# Nanobody variants against a diatom gamma carbonic anhydrase

The target was gamma carbonic anhydrase from Bacillariophyta: MVRKVGQSLDGLGSSMEVCKYKDRLVPSTRFVAVDGVTPTVDPLTAFVAPSASVIGDVTLGKNSSVWYGATVRGDVHKVSIGENTCVGDRAVIHVAKIQGDFPSVIGDNVTIGPGAIVHAATLKNSVVVGANAQVLDGSVVEQNSIIAAGAVVTPGTTVGEGQYWSGSPAKMVRKVSAEELASSAENTVETLELARMHHFETSKDHEQIQKDEEAYEDAMTRDPEYWQPDPNAKEEGDVLGQGSPGLIFDTVLTNPEEGLKLKQQRKAA

The starting nanobody, numbered sequentially along its chain: DVQLQESGGGLVQAGGSLRLSCAASGSDLSRLYVGWWRQAPGKEREFVARILIGGSTNLADSVKGRFTISIDSAENTLALQMNRLKPEDTAVYYCFATKRRLYWGQGTQVTVSS

The two are predicted to dock like this:
Amino acid sequence: MVRKVGQSLDGLGSSMEVCKYKDRLVPSTRFVAVDGVTPTVDPLTAFVAPSASVIGDVTLGKNSSVWYGATVRGDVHKVSIGENTCVGDRAVIHVAKIQGDFPSVIGDNVTIGPGAIVHAATLKNSVVVGANAQVLDGSVVEQNSIIAAGAVVTPGTTVGEGQYWSGSPAKMVRKVSAEELASSAENTVETLELARMHHFETSKDHEQIQKDEEAYEDAMTRDPEYWQPDPNAKEEGDVLGQGSPGLIFDTVLTNPEEGLKLKQQRKAA
Amino acid sequence: DVQLQESGGGLVQAGGSLRLSCAASGSDLSRLYVGWWRQAPGKEREFVARILIGGSTNLADSVKGRFTISIDSAENTLALQMNRLKPEDTAVYYCFATKRRLYWGQGTQVTVSS
Repeated sequence: MVRKVGQSLDGLGSSMEVCKYKDRLVPSTRFVAVDGVTPTVDPLTAFVAPSASVIGDVTLGKNSSVWYGATVRGDVHKVSIGENTCVGDRAVIHVAKIQGDFPSVIGDNVTIGPGAIVHAATLKNSVVVGANAQVLDGSVVEQNSIIAAGAVVTPGTTVGEGQYWSGSPAKMVRKVSAEELASSAENTVETLELARMHHFETSKDHEQIQKDEEAYEDAMTRDPEYWQPDPNAKEEGDVLGQGSPGLIFDTVLTNPEEGLKLKQQRKAA
Repeated sequence: DVQLQESGGGLVQAGGSLRLSCAASGSDLSRLYVGWWRQAPGKEREFVARILIGGSTNLADSVKGRFTISIDSAENTLALQMNRLKPEDTAVYYCFATKRRLYWGQGTQVTVSS
């Protein structure tokens, strides 16, 4: 009790100490306007990571998510992203100058794997783009198709409905199986649940992050089996040094109203 | 486990309509991923229609505008309404459901004559 009280922040007193750490807790600039055009994000979007970048004329649909380090850039043309679609970690969705003047259109229930690149392309509903795959300019990927991890769909290519494509350059290998379609549907649900959990955790206000940090530091002090803090965090009276850099939550997002909307959405579902 | 029984197949003339039904036992269809596949003689099984999370439907391009898929929650049945049937729709139609495991029905024959 005494140790927790000594590390706890009083409501009024802690508001002054919270300001002390504000420079290290600068909110991410995840939504960027270009020429006065701001991304349109459905209020029921599941998650947009603090480290993601959603830039310009982008529409992001209900229950969709944009994960850590991903970039969705609608600065030259519009990027449209449908419902229940996942843009994985470090994926890049961009629009270049497109002959024939269509924007990048990404449909519903699409999974874009980690590190994938979707450049000036159309992805129909229920498409899966594997990790580190590339779908290049003017390509159209028809519904229920799978682009294998690492595959390169060259410019102007049409991937037919329900086809599995692999390789660099990507070629049709076979039809997508019933098992694969079922698995991707299950993955979409699991990703939505996970996205809501990440949204909740990354939306915590500064006071809650301080409480979580203090609870961790207390546990580490009492149980030497836990991971030890980084030694470089211990001098000059910096209290956060005891909690290790890996335990300092990124407080760049402090929007409890957004979190409440998502919780209400989950209850209604 | 989940058991699926299909019904409603038969012989119909081109341009006609048919309604397939799939009765489920062992689980509530509204909590499963459910749909229809078909297999024509000498061909691989192909996707027809499914119901996605959130209730939206996904139909193969070859049947869009002609087929409709729905769940009757009161009877715990999955239906496929097939309109403007063509001879190329002739196949054995399979109901499927999945949650962790994939479950198939026995299949029902649909034959569309000219």

All structures here were computed, and every effect on binding is a prediction, not a measurement.

## The CDR loops at the target's helix and neighbouring loops

Y33N/L52V/I53P/R100T ranked far worse than the starting nanobody, which served as the reference. Binder Tyr33 in CDR1 had rested on Ala185 and Glu186 of a target helix, and Ile53 in CDR2 on target Val189, while binder Leu52 and Arg100 only grazed the surface. The variant could not be placed reliably, so no single change could be blamed.

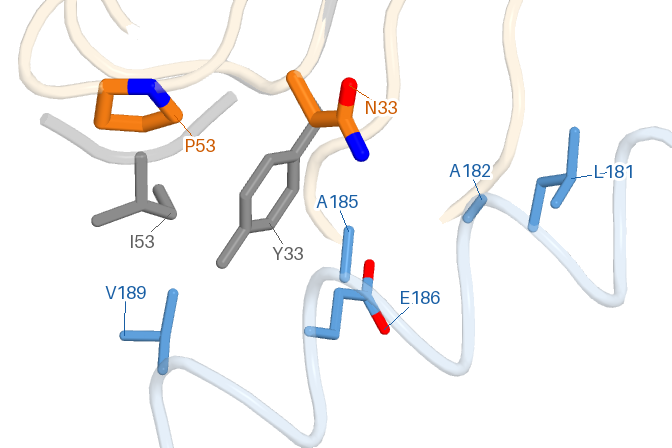
Y33N/I53P overlaid on the reference pose near target Ala185, Glu186 and Val189, with old side chains gray, new ones orange and target residues blue. Each close-up shows one of several predicted models, with close polar atoms joined by dashes; the text follows the consensus of the predictions, so the two can differ.

Y33W/R50I/L52G/I53E was predicted to weaken binding greatly. In CDR2, Arg50 had hydrogen-bonded to target Ser126, Asn144 and the backbone of Leu181, and also lay against that leucine. An isoleucine side chain cannot make such bonds, which may be one reason the model found no dependable pose.

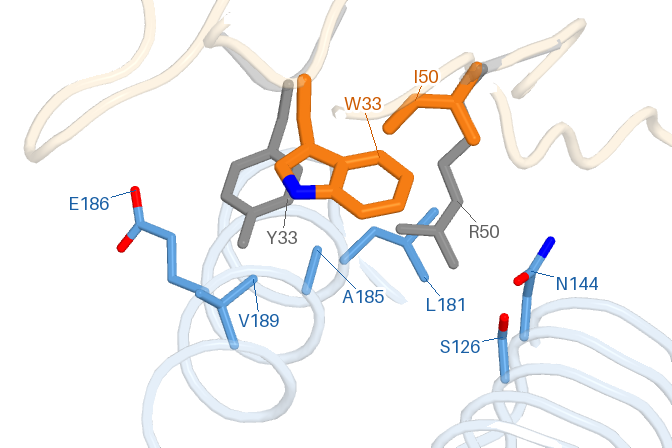
Y33W/R50I overlaid on the reference pose near target Ser126, Asn144, Leu181 and Ala185.

R31K/L32H/N58I/K99N ranked better and became the reference. Binder Asn58 in CDR2 had hydrogen-bonded to target Gln143 and Asn144; Ile58 instead packed against both and against target Asn125. Polar residues also offer carbon surface, so a branched hydrophobe may have suited this patch. The other changed residues made little or no contact, though their effects were not separated. Binder Leu52 and the Ile53 backbone gained contacts with target Asn109 and Asn84, respectively, while framework Phe47 left target Leu181 and framework Asp61 lost its bond to target Gln143.

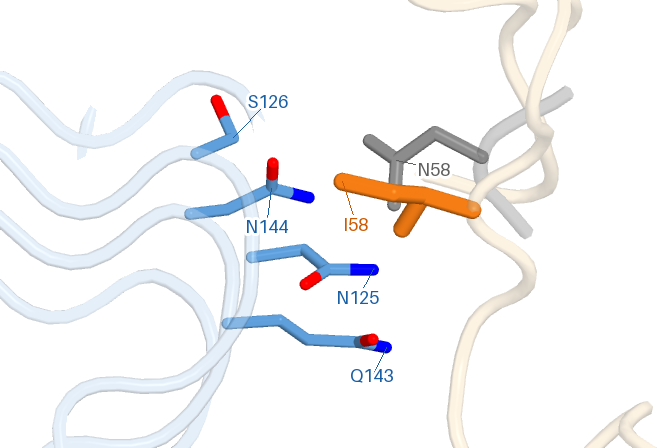
N58I beside target Asn125, Ser126, Gln143 and Asn144.

For L52S/N99K, the predicted effect was strongly negative. Binder Leu52 had leaned on target Asn109, whereas Asn99 in CDR3 only brushed target Glu186. No trustworthy pose emerged. Since Lys99 simply restored the starting residue, losing the leucine's nonpolar bulk seemed the likelier cause.

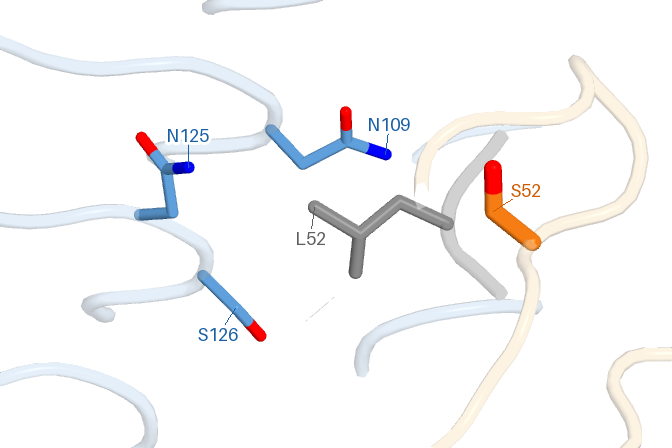
L52S overlaid on the reference pose near target Asn109, Asn125 and Ser126.

S56Y/L59Q/N99L/L102P was far inferior by the score. Binder Ser56 had sat at the edge of target Asp108, the binder's Leu59 backbone had bonded to target Gln143, and Leu102 in CDR3 had covered target Ala178 and Glu179. Tyrosine might have crowded CDR2, or proline distorted CDR3, but the modelled complex was too uncertain to tell.

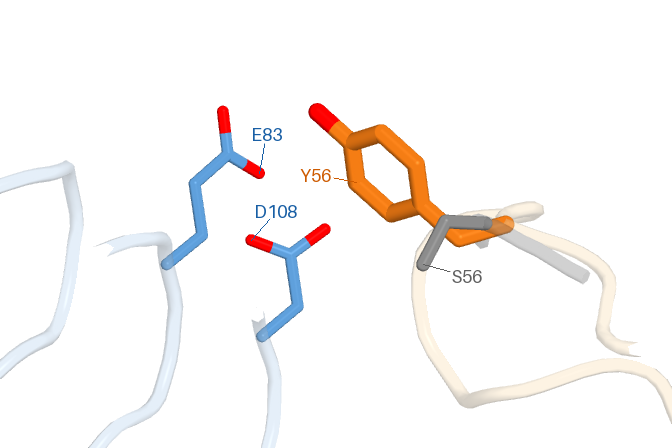
S56Y overlaid on the reference pose near target Glu83 and Asp108.

Y33I/L52Q/I53Y/L102Q ranked much worse. All four binder positions had supplied packing, with Ile53 lying on target Thr188 and Val189. Two leucines became polar glutamines, which plausibly cost nonpolar contact at target Asn109 and Ala178, although there was no reliable pose to check.

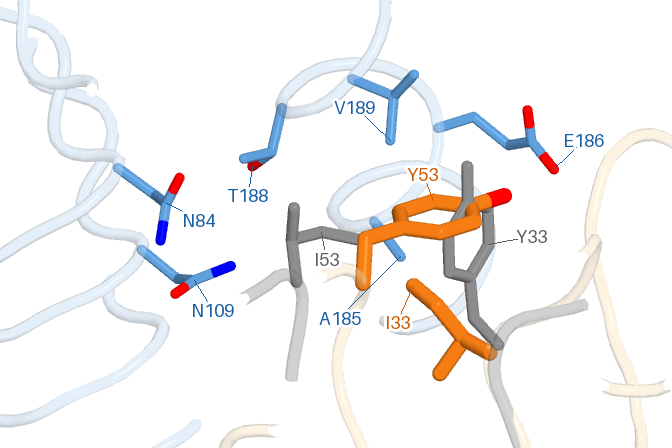
I53Y/Y33I overlaid on the reference pose near target Asn84, Ala185, Thr188 and Val189.

Y33N/T57I was predicted to strengthen binding, and both changes were carried forward. Binder Tyr33 had spanned target Ala185, Glu186 and Val189; the smaller Asn33 touched only Ala185, and binder position 57 made no lasting contact before or after. Binder Ser56 gained a hydrogen bond to target Asp108, Leu52 reached target Ser126, and Asp61 no longer sat near the like charge of target Glu142. These shifts may have outweighed the lost contacts of binder Arg50 with the target's Leu181 backbone and of binder Ile53 with target Thr188. Y33N had also appeared in the first variant, so its companions evidently mattered.

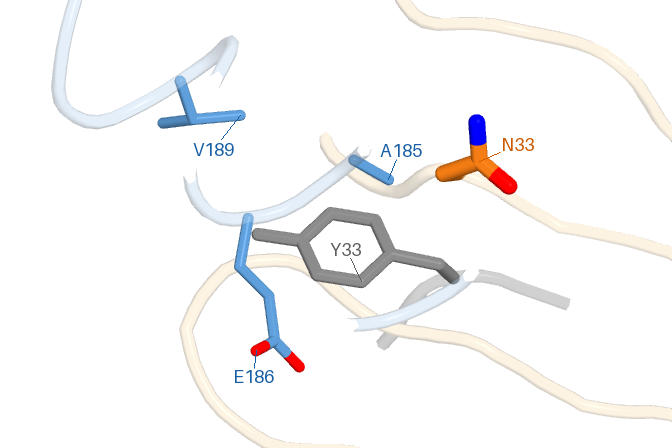
Y33N beside target Ala185, Glu186 and Val189.

With L52R/I53T/I58V/L59Y, predicted binding weakened sharply. Binder Leu52 had fitted against target Asn109 and Ser126, where a long, charged arginine may have been hard to accommodate. Valine also shortened the side chain that had covered target Asn125, Gln143 and Asn144. The variant's placement remained unresolved.

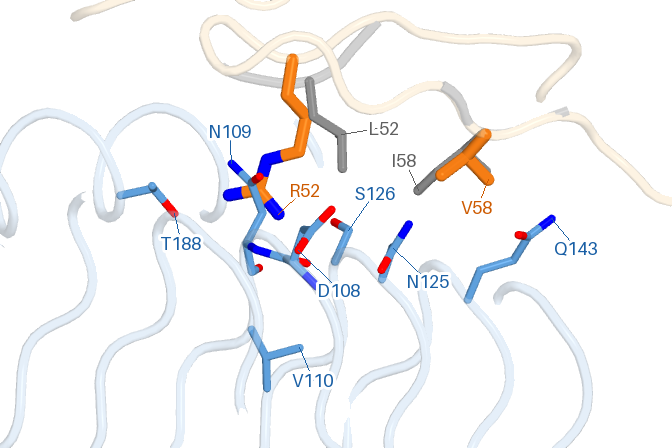
L52R/I58V overlaid on the reference pose near target Asn109, Asn125, Ser126 and Gln143.

S30P/I53P/T98S/R100K was superior by the score and became the reference. Binder Pro53 kept the backbone bond to target Asn109, lost the one to Asn84, and packed on Ala185 as well as Val189. Its rigid ring may have steadied CDR2 against the helix, and binder His32 now met target Val189 too. Pro30 in CDR1 made no steady contact. In CDR3, Ser98 gave up threonine's bond to target Glu186 and most of its contact with Ala182, and Lys100 lost arginine's salt bridge to target Glu193. Those losses did not explain the gain, and no change was isolated.

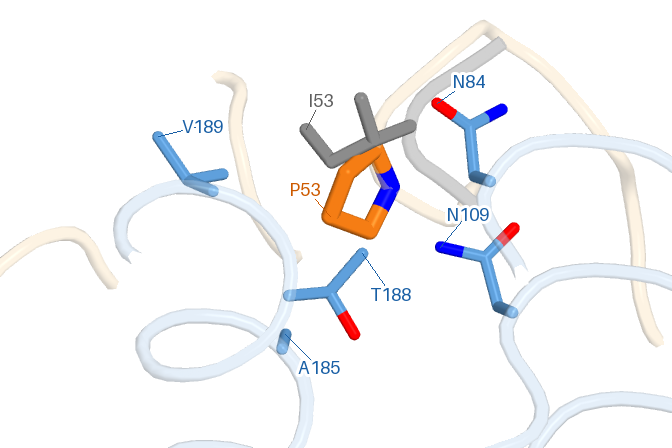
I53P beside target Asn84, Asn109, Ala185 and Val189.

## CDR2 around target Ser126 and Asn144, and CDR3 along the helix

The predicted effect of R50K/I58L/L59D/L102V was large and negative. In the reference, binder Arg50 bonded to target Ser126, Asn144 and, once again, the Leu181 backbone. Lysine kept the charge but lacked the broad guanidinium group that can bridge several acceptors. That was a plausible cause, though the other changes and an undetermined pose left it open.

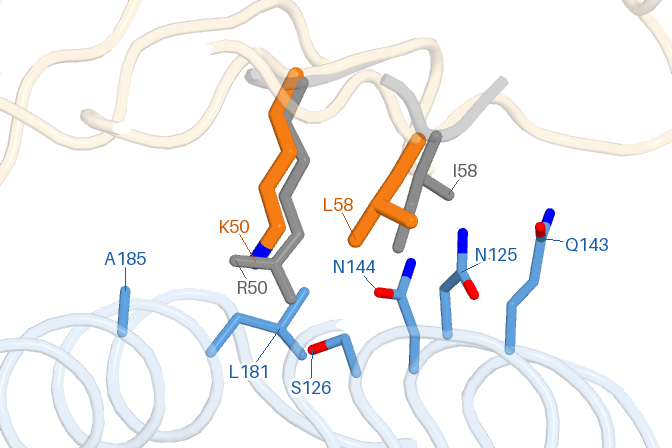
R50K/I58L overlaid on the reference pose near target Ser126, Gln143, Asn144 and Leu181.

R50H/L102I ranked far worse. Histidine was probably too short to reproduce the bonds of binder Arg50, and the model did not settle on a pose. The leucine-to-isoleucine change looked milder, but branching nearer the backbone could also have disturbed the fit on target Ala178 and Glu179.

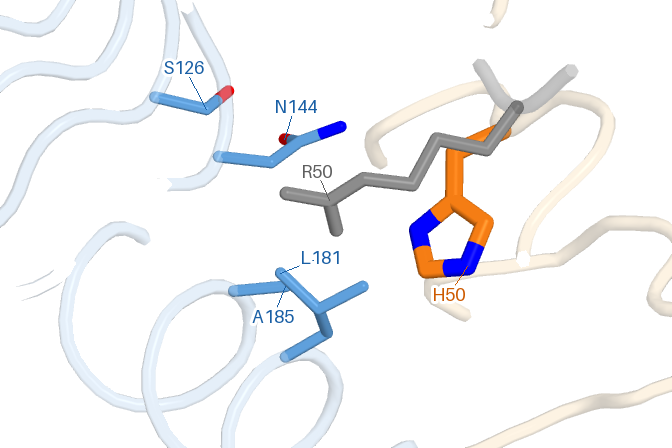
R50H beside target Ser126, Asn144, Leu181 and Ala185.

By the score, G54M/S56V/I58F/L59Y was much inferior. Binder Val56 lost serine's hydrogen bond to target Asp108, and Phe58 lay on target Asp108, Asn109 and Asn125, no longer covering Gln143 and Asn144. Binder Pro53 lost its bond to target Asn109, suggesting that the bulkier loop had shifted. Binder Tyr59 kept the backbone bond to target Gln143. New contacts, including binder Met54 on target Asn84 and Val189 and a salt bridge from binder Lys100 to target Glu190, did not compensate.

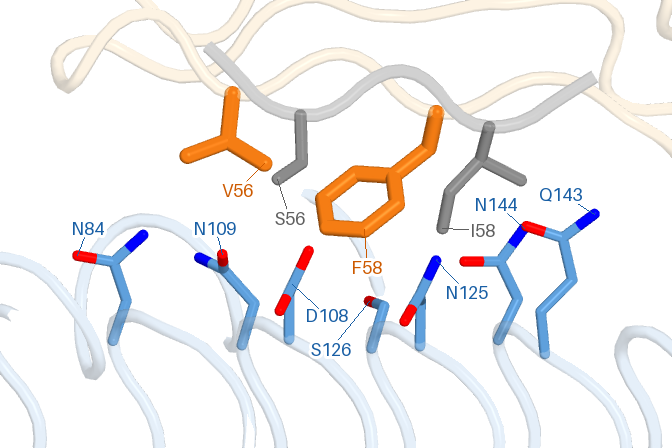
I58F/S56V beside target Asp108, Asn109, Asn125, Gln143 and Asn144.

L52P/S56Y was predicted to weaken binding severely. It removed both the binder leucine resting on target Asn109 and Ser126 and the small serine bonded to target Asp108. A second proline next to binder Pro53 might also have strained CDR2, but no credible complex was available to show it.

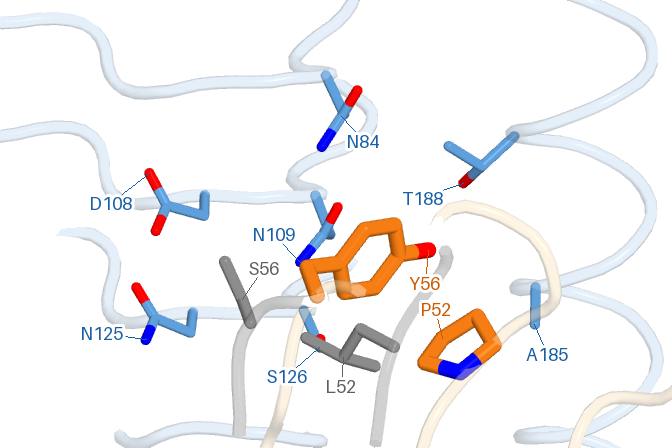
S56Y/L52P beside target Asp108, Asn109 and Ser126.

R50V/I58D had a strongly negative predicted effect. Binder Arg50 and Ile58 had both engaged target Asn144, one by hydrogen bonding and the other by packing. Valine offered no side-chain donor, and aspartate's charge is costly to bury, which together may explain the lack of a well-defined pose.

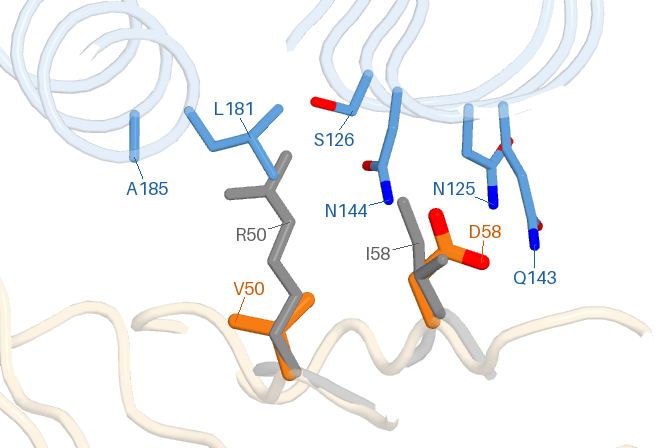
I58D/R50V overlaid on the reference pose near target Asn125, Ser126, Gln143 and Asn144.

N33K/R50E/I58Y/K100R ranked much worse. Glutamate reversed the charge of binder Arg50 and removed its donors, while larger residues replaced binder Asn33, which had touched target Ala185, and binder Ile58. The variant could not be positioned with confidence. K100R, near target Glu186, seemed the least likely cause, since earlier references had carried that arginine.

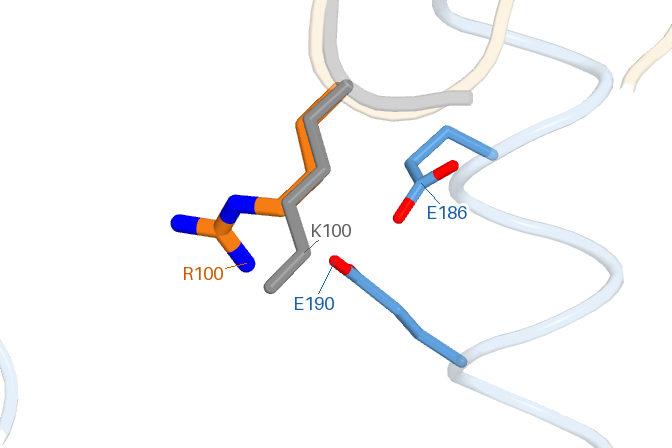
K100R overlaid on the reference pose near target Glu186 and Glu190.

R50Q/L52F/I58V/L102G proved far inferior by the score. Glutamine can donate hydrogen bonds but lacks arginine's reach, phenylalanine put a wide ring near target Asn109 and Ser126, and glycine left no side chain to cover target Ala178 and Glu179. With the pose uncertain, any of these, or the smaller binder Val58, could have contributed.

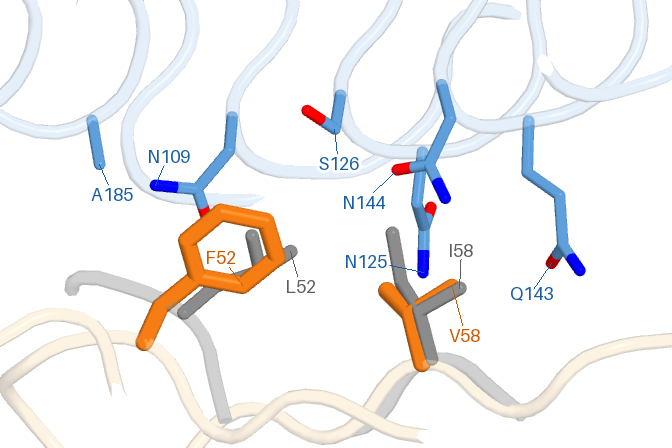
L52F/I58V overlaid on the reference pose near target Asn109, Ser126, Gln143 and Asn144.

## The whole interface

The best design carried S30P/R31K/L32H/Y33N/I53P/T57I/N58I/T98S/K99N/R100K. It ranked far better than the start, and its interface was predicted with confidence.

Its sequence: DVQLQESGGGLVQAGGSLRLSCAASGSDLPKHNVGWWRQAPGKEREFVARILPGGSIILADSVKGRFTISIDSAENTLALQMNRLKPEDTAVYYCFASNKRLYWGQGTQVTVSS

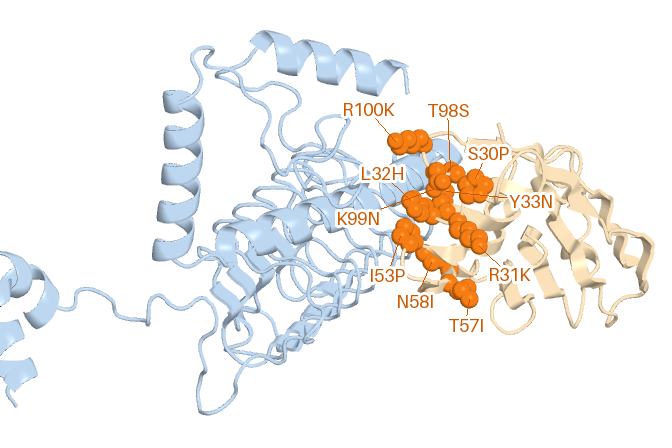
The final complex, with the target pale blue, the binder pale orange and side chains that differ from the start as orange spheres.

The predictions favored an interface carried mainly by CDR2. Binder position 50 suited arginine, bonding to target Ser126, Asn144 and the Leu181 backbone. Positions 52 and 58 suited medium-sized aliphatic side chains: leucine on target Asn109 and Ser126, and isoleucine on target Asn125, Gln143 and Asn144. Binder Ser56 offered a small hydrogen-bonding group to target Asp108, while binder Leu59 reached target Gln143 through its backbone.

Along the helix, the favored design relied on packing. Binder His32, Asn33 and Pro53 together covered target Ala185 and Val189, while binder Leu102 and the unvaried framework Trp37 and Trp104 gathered around target Ala178. A CDR3 salt bridge appeared dispensable.

The predictions argued against replacing binder Arg50, Leu52 or Leu102, even with similar residues, against enlarging Ser56, and against aromatic or acidic residues at position 58, where even valine and leucine appeared only in losing variants. Because every variant combined changes, these preferences were inferred from recurring patterns.